# Interface mutations in a nanobody designed against Regulator of nucleoside diphosphate kinase

The target is Regulator of nucleoside diphosphate kinase: MVVRTIYITEYDVSRLEDLLELAKEFNYRDRDDLKKLEEELSVAKVVDSKDIPPNIVTMNSKFRLRDLNADKEMVLTLVFPKDANIEKGKISVVSPIGTATLGYSVGDTIEWNIRSAAKKFKIEEILYQPEAAGDFHL

The starting nanobody, numbered sequentially along its chain, is: EVQLVESGGGLVQPGGSLRLSCAASGFEFEDYYMSWVRQAPGKGLEWIGRISPSGRTKYNPSLKSLVTISRDNSKNTLYLQMNSLRAEDTATYYCARLLFFISSLPYWGQGTTVTVSS

Predicted structure:
């Protein structure tokens, strides 16, 4: 079994910790996406924000994603749930696409099943990564 | 291969203190969150707390006043300091490479047993 190492910054982990803890306090019982995020983070390699490779999707990164089935591209920004806005391409980290892209790199192909249909996406380009731009507060 | 070896357990009197160690090998210890978990006889697993690569800690609220977790990244070693020990702290103590307590612990040690008894 091949397990791909994903990367995340300690700053992003600390904020995701708060998100997950808050969700549990409000007793959101149908949060399977939060459970999946916890499982993903449990095996992630955690680095300082200044050491994250610039080709990694981090929180508040803007990236180009190709739907390999439809051969269509989309530009998305990975955000915390409070900032989500699908019309502006801002996707929540706890959405299926967000959960599948956090910590992955340019060139990675991501596959997941949605309603028994396998979908394949490719991360083609990081258009903006806060850490690479020196925006360590994002 | 990932290896975690706990040590420092033993018999201690109520009110006493004990420091447990966890020697890590087979991975880049400094890049991972580490946790302590315990299991009292006949009981389920209880998460004690975690420590980030940079040393930030978070504890089970019920144990917060009794425990301190630390790490020495240059020695690949995780520590658990326990104070004011009570009979109910009798358990096998495990270290784990673990950010969140989940029902499946992918990498954990063999454990070290602490017995608190007069």
């Amino acid at each position: 079994m091949v397990v791909r190492t994903i990367y995340i910054t300690e700053y992003d982990v600390s904020r995701l910790e708060d998100l997950l803890e808050l969700a549990k306090e409000f007793n959101y019982r149908d949060r399977d996406d939060l459970k999946k995020l916890e499982e993903e983070l449990s095996v992630a390699k955690v680095v300082d924000s200044k050491d994250i490779p610039p080709n990694i999707v981090t929180m508040n990164s803007k990236f180009r994603l190709r739907d390999l089935n439809a051969d269509k591209e989309m530009v998305l920004t990975l955000v915390f749930p409070k900032d989500a806005n699908i019309e502006k391409g801002k996707i929540s980290v706890v959405s299926p696409i967000g959960t599948a892209t956090l910590g992955y790199s340019v060139g990675d192909t991501i596959e997941w099943n949605i309603r028994s249909a396998a979908k394949k996406f490719k991360i083609e380009e990081i258009l903006y990564q806060p850490e690479a731009a020196g925006d360590f507060h994002l | 291969e990932v290896q975690l070896v706990e040590s420092g357990g033993g018999l201690v009197q109520p009110g006493g203190s004990l420091r447990l160690s966890c020697a890590a090998s087979g991975f880049e210890f400094e890049d991972y969150y580490m946790s302590w978990v315990r299991q009292a006889p006949g009981k389920g697993l209880e998460w004690i707390g975690r420590i980030s690569p940079s040393g930030r800690t978070k504890y089970n609220p019920s144990l917060k006043s009794l425990v301190t977790i630390s790490r020495d990244n240059s020695k690949n070693t995780l520590y658990l300091q326990m104070n004011s020990l009570r009979a109910e702290d009798t358990a096998t103590y495990y270290c784990a490479r673990l950010l969140f307590f989940i029902s499946s612990l992918p990498y954990w040690g063999q454990g070290t047993t602490v017995t608190v008894s007069s």

All structures and binding effects described here are computed, and none has been measured.

## Phe100 and the CDR loops

The first design mutates the binder's phenylalanine 100 to serine, removing a CDR3 ring that rests against Glu17, Leu20, Glu38 and Leu41 on the target's helices. Predicted binding is greatly reduced, and the starting nanobody remains the incumbent, the best design so far. The variant has no reliably modelled position on the target, so its contacts are unknown. A small, polar serine probably cannot cover the two leucines as the ring does.

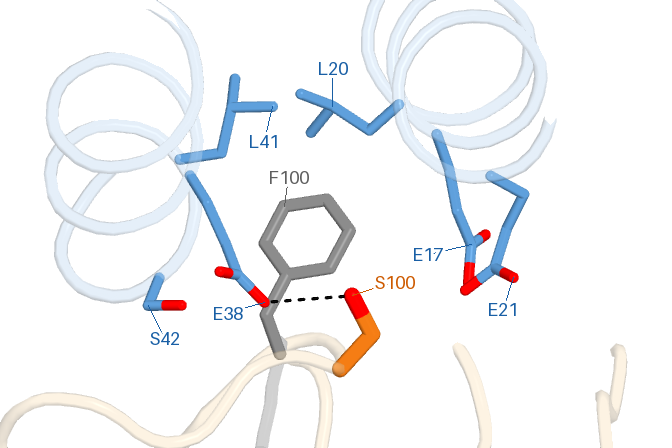
Phenylalanine 100 to serine, with the old side chain in gray, the new one in orange, and target residues including Glu17, Leu20, Glu38 and Leu41 in blue. The close-ups each come from a single predicted structure, whose polar contacts are dashed; the discussion ignores those that don't recur across predictions.

The next design combines two CDR2 mutations, proline 53 to leucine and lysine 58 to asparagine. The proline lies against the target's Val46, and the lysine forms a salt bridge with its Glu21. By the model, this variant is much less likely to bind, and neither mutation is kept. No dependable complex emerges. Leucine may disturb a turn shaped by proline, and asparagine gives up a complementary charge, but the two effects cannot be separated.

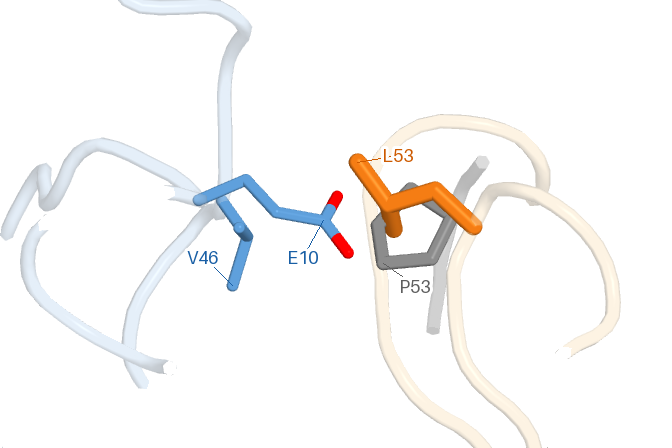
Proline 53 to leucine, beside the target's Glu10 and Val46.

Proline 53 to threonine is then paired with isoleucine 102 to phenylalanine. While the proline contacts the target's Val46, the isoleucine, in CDR3, only grazes its Ser42. The result is a poorer predicted binder, and the incumbent stands. The new side chains cannot be located with confidence. The cost could come from a more flexible CDR2, from extra bulk in CDR3, or from both.

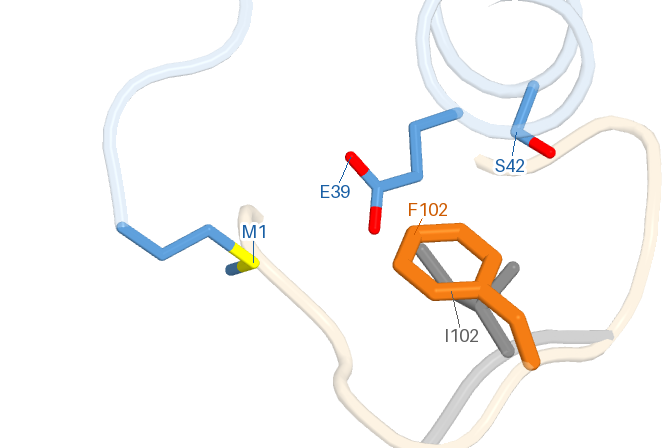
Isoleucine 102 to phenylalanine, with the target's Met1, Glu39 and Ser42.

## CDR1 between helix and strand

In CDR1, one design changes aspartate 31 to asparagine and tyrosine 33 to arginine. Asp31 lies along the target's Lys45, forms a salt bridge with it, and shares a backbone hydrogen bond with Val46. Tyr33 spans the target's Val13 and Val46 and hydrogen-bonds to Glu17. The pair is computed to be strongly unfavorable and is discarded. With the binding geometry unresolved, one can only infer that losing the charge pair, the aromatic cover over the valines, or both is responsible.

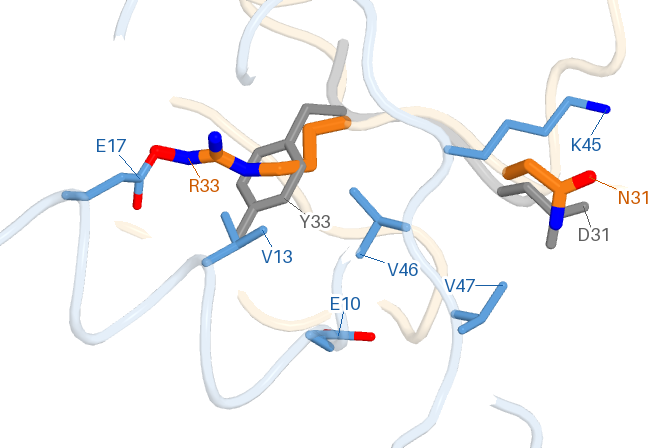
Aspartate 31 to asparagine and tyrosine 33 to arginine, near the target's Val13, Glu17, Lys45 and Val46.

Mutating tyrosine 33 to lysine alone replaces the same ring while leaving Asp31 intact. Predicted binding again falls far below that of the incumbent, and the model settles on no clear arrangement. Although lysine and arginine could each in principle pair with the target's Glu17, a flexible, charged chain seems a poor substitute for a flat ring against two valines.

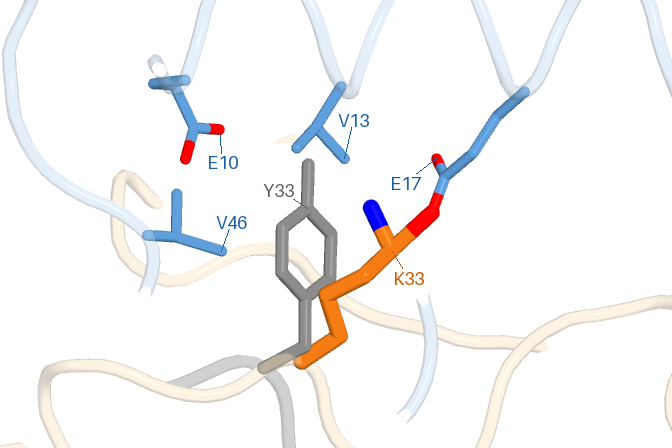
Tyrosine 33 to lysine, among the target's Glu10, Val13, Glu17 and Val46.

## Contacts with the helices and the adjoining loop

Changing phenylalanine 100 to tyrosine adds a hydroxyl to the ring that meets the target's Glu17, Leu20, Glu38 and Leu41. This design is a far poorer predicted binder and is set aside. Its contacts cannot be assigned, but the hydroxyl may be crowded or buried without a partner. Together with the serine variant, it suggests that this form of CDR3 needs a large and wholly nonpolar side chain here.

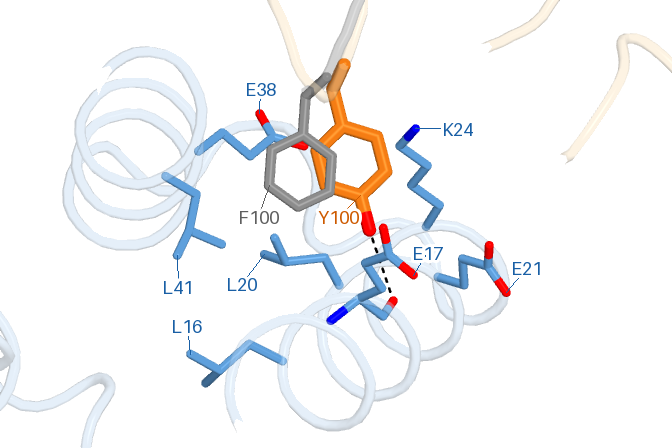
Phenylalanine 100 to tyrosine, with target residues including Glu17, Leu20, Glu38 and Leu41.

Serine 54 to asparagine alters a CDR2 residue that hydrogen-bonds to the target's Glu10 through both backbone and side chain. Predicted binding is reduced, so serine stays. The modelled placement is uncertain. Asparagine can also donate hydrogen bonds, but its longer reach probably fits less well against a carboxylate held so close to the backbone.

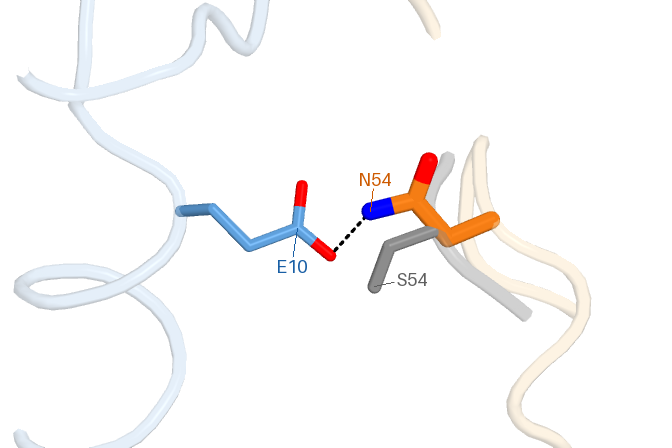
Serine 54 to asparagine, next to the target's Glu10.

Another design joins tyrosine 32 to histidine, in CDR1, with leucine 98 to aspartate, in CDR3. Tyr32 rests on the target's Ala44 and Lys45, whereas Leu98 makes only marginal contact with its Ser42. The model finds this variant much less likely to bind, and the incumbent is retained. No trustworthy structure shows which mutation matters more. Histidine offers a smaller, more polar ring, and aspartate may put a charge where it is poorly solvated.

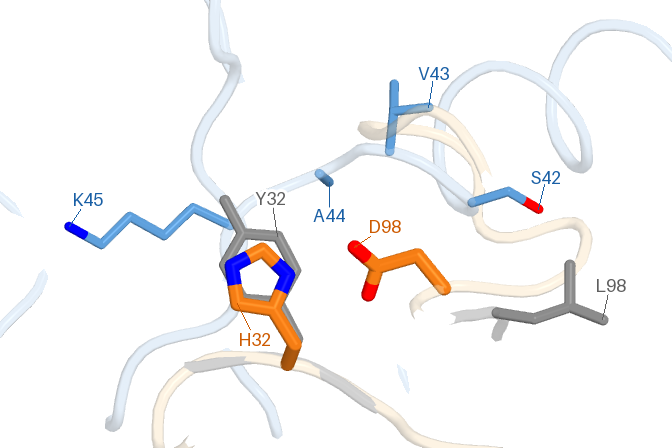
Tyrosine 32 to histidine and leucine 98 to aspartate, laid onto the incumbent's pose beside the target's Ser42, Val43, Ala44 and Lys45.

Aspartate 31 to isoleucine places a branched hydrocarbon where the binder has a salt bridge to the target's Lys45 and a backbone hydrogen bond to Val46. Predicted binding is greatly improved, and this design becomes the incumbent. Ile31 loses the salt bridge but keeps the backbone bond and still lies against Lys45. Elsewhere, the binder's Leu99 loses contact with the target's Val13. A plausible reason for the gain is that an exposed ion pair contributes little in water, whereas isoleucine covers the hydrocarbon stem of the lysine and suits an extended backbone alongside a strand.

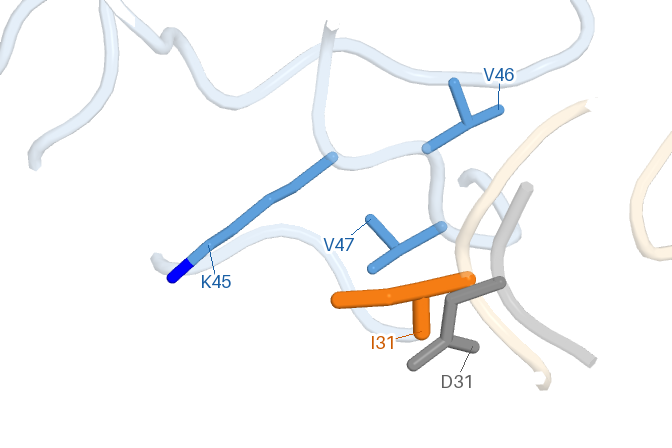
Aspartate 31 to isoleucine, alongside the target's Lys45, Val46 and Val47.

## CDR3 at Ser42 and the CDR2 face

With Ile31 carried forward, the next design mutates leucine 98 to methionine and leucine 99 to asparagine. Leu98 only brushes the target's Ser42, while Leu99 sits against Leu41 and Ser42 and forms a backbone hydrogen bond with the latter. The combination is computed to be highly unfavorable and is dropped. It yields no credible bound geometry. A polar asparagine beside the target's Leu41 may be at fault, although methionine could also contribute.

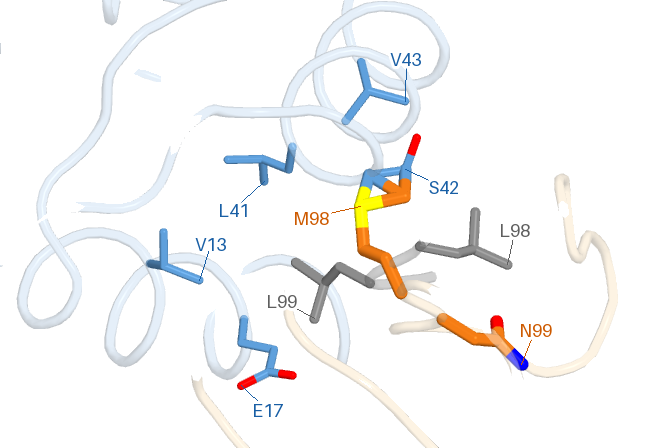
Leucine 98 to methionine and leucine 99 to asparagine, with the target's Val13, Glu17, Leu41, Ser42 and Val43.

Serine 54 to methionine removes the hydroxyl that, together with the backbone, holds the target's Glu10. This is a much poorer predicted binder than the incumbent, and its position on the target is undetermined. Methionine is bulkier and cannot donate a side-chain hydrogen bond. Taken with asparagine, it points to a preference for a small donor at this site.

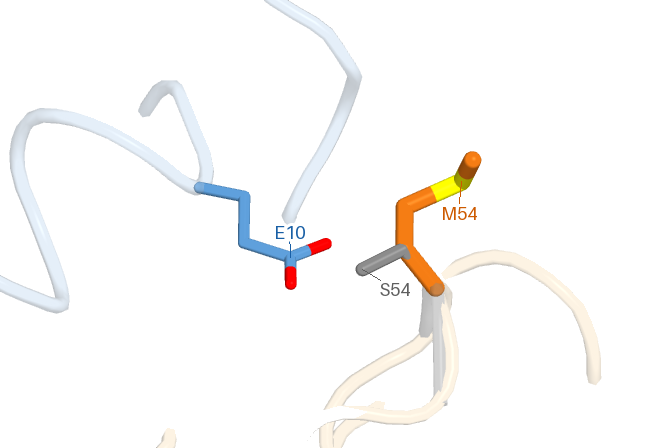
Serine 54 to methionine, superimposed on the incumbent's pose near the target's Glu10.

Also in CDR2, arginine 50 to tyrosine replaces the salt-bridge partner of the target's Glu17. Predicted binding is sharply reduced, and arginine is kept. The tyrosine's contacts cannot be read from the uncertain complex. The target helix carries Glu10, Glu17, Asp18 and Glu21, so a neutral ring probably complements it less well than a positive charge.

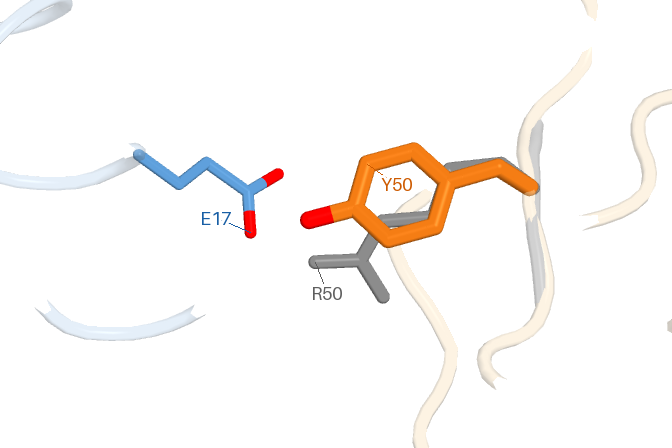
Arginine 50 to tyrosine, laid onto the incumbent's pose beside the target's Glu17.

Proline 53 to aspartate changes the CDR2 residue that leans on the target's Val46. By the model, the design is far less likely to bind, and it is not carried forward. No well-defined complex is obtained. Like leucine and threonine, aspartate lacks the ring that may hold this turn in shape, and it also brings a negative charge near the target's Glu10.

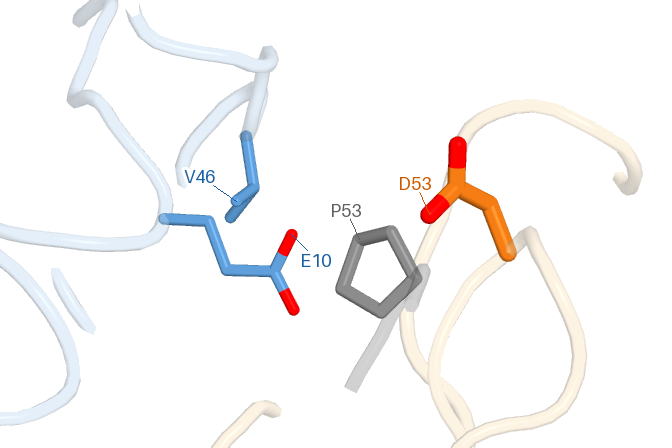
Proline 53 to aspartate, with the target's Glu10 and Val46.

## The strand from Lys45 to Val47

The following design mutates isoleucine 31 to tyrosine and tyrosine 32 to phenylalanine. In the incumbent, Ile31 contacts the target's Lys45 and bonds to the Val46 backbone, while Tyr32 covers its Val43, Ala44 and Lys45. The variant is a better predicted binder and takes over as incumbent with both mutations. Tyr31 preserves the earlier contacts and also reaches the target's Val47, and Phe32 touches the same residues as its predecessor. Wider coverage of the strand could explain the gain, but neither mutation is tested alone.

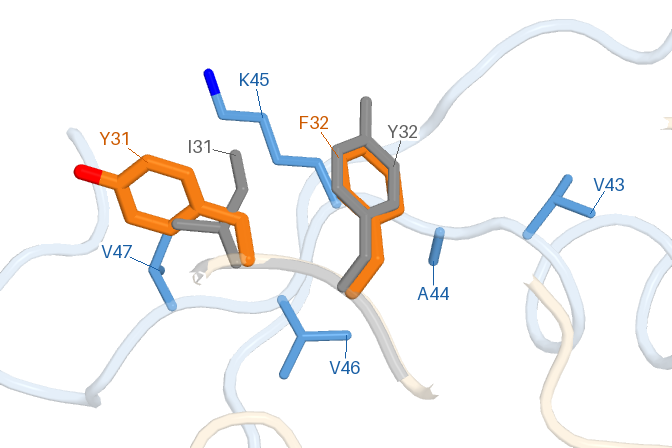
Isoleucine 31 to tyrosine and tyrosine 32 to phenylalanine, along target residues Val43 to Val47.

Phenylalanine 32 to leucine is next combined with proline 53 to tyrosine. Phe32 lies over the target's Val43, Ala44 and Lys45, and Pro53 against its Val46. The pair is computed to be very unfavorable, leaving the incumbent in place. The model gives no reliable picture of the new contacts. Every design lacking Pro53 has fared worse, which fits a structural role for proline, although the loss of the ring at position 32 may matter too.

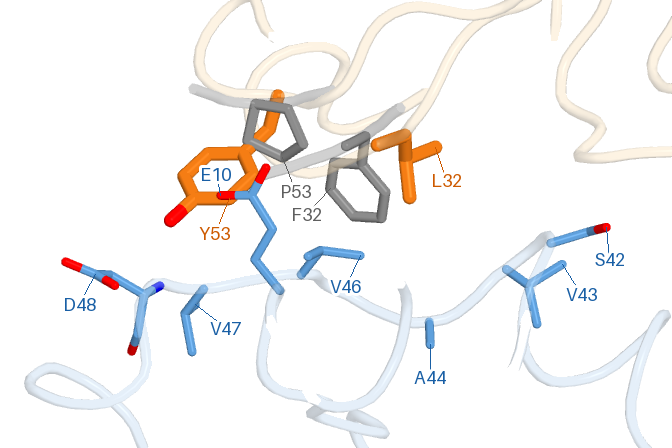
Phenylalanine 32 to leucine and proline 53 to tyrosine, with target residues including Glu10, Val43, Ala44 and Val46.

## Positions 98 and 99 of CDR3

Leucine 99 to phenylalanine enlarges a residue that now rests on the target's Ser42 and shares a backbone hydrogen bond with it. Predicted binding is reduced, and leucine is retained. Phe99 touches the target's Val13, Glu17 and Ser42, but the backbone bond is gone. The ring may push the loop out of register, at a cost that its broader contact does not repay.

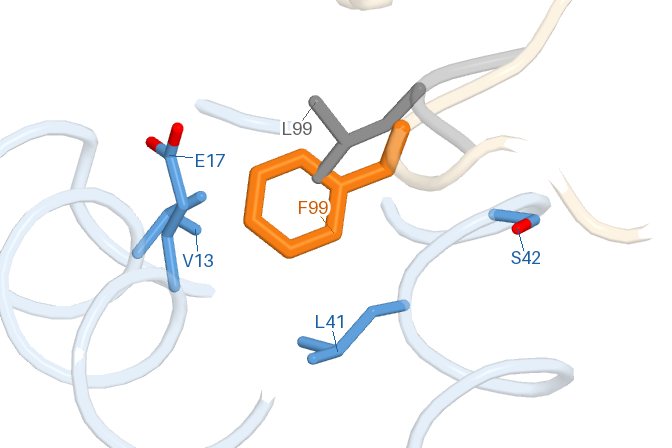
Leucine 99 to phenylalanine, among the target's Val13, Glu17, Leu41 and Ser42.

Leucine 98 to glycine removes a side chain from a position that scarcely reaches the target's Ser42. This design is more likely to bind, by the model, and becomes the incumbent. Gly98 makes no persistent contact with the target, and the binder's Phe100 withdraws from the target's Glu17, Leu20 and Glu38. These losses do not explain the gain. In the resulting complex, however, the binder's Phe101 and Ile102 occupy that surface, so glycine may allow CDR3 to adopt a different conformation.

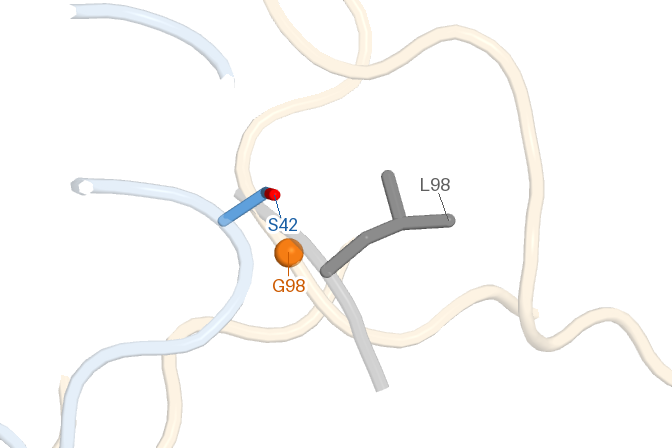
Leucine 98 to glycine, near the target's Ser42.

## The interface as a whole

The best design overall carries aspartate 31 to tyrosine, tyrosine 32 to phenylalanine and leucine 98 to glycine. It is a far better predicted binder than the starting nanobody, and its interface is modelled with confidence.

Its sequence is: EVQLVESGGGLVQPGGSLRLSCAASGFEFEYFYMSWVRQAPGKGLEWIGRISPSGRTKYNPSLKSLVTISRDNSKNTLYLQMNSLRAEDTATYYCARGLFFISSLPYWGQGTTVTVSS

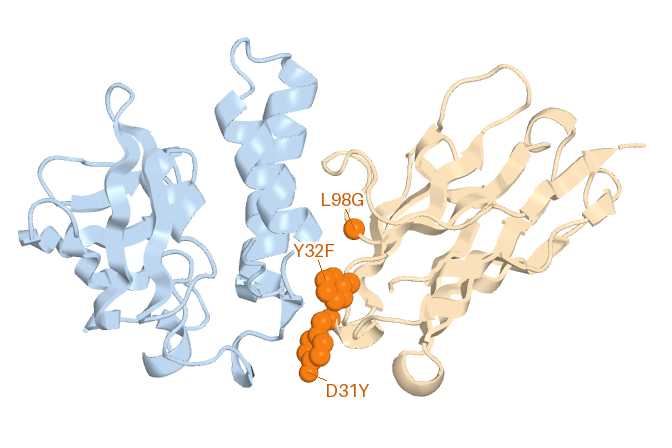
The whole final complex, with the target in pale blue, the binder in pale orange and the side chains that differ from the start as orange spheres.

Along the target's strand, the predictions favor a backbone hydrogen bond from binder position 31 to Val46, surrounded by nonpolar packing. Position 31 does better with a sizeable uncharged side chain than with aspartate, while the binder's Glu28 supplies a salt bridge to Lys45. Aromatic rings at 32 and 33 cover the target's Ala44, Lys45, Val13 and Val46, with the compact Pro53 alongside.

Against the acidic helix, they favor small hydrogen-bond donors and positive charges. The binder's Ser52, Ser54 and Arg56 meet Glu10, Arg50 pairs with Glu17, and Lys58 pairs with Asp18 and Glu21. Of these, only Ser54 and Arg50 are tested by single mutations.

In CDR3, they favor glycine at 98, leucine over phenylalanine at 99, and hydrophobic cover for the surface around the target's Leu20. Phe100 provides that cover at the start. In the best design, Phe101 lies against the target's Glu17, Leu20, Glu21 and Lys24, and Ile102 against Glu38.

The changes to avoid, on these predictions, are a flexible positive side chain at 33, loss of the charge at 50, replacement of proline at 53, a larger residue at 54 and, at least while Leu98 is present, a hydroxyl-bearing residue at 100.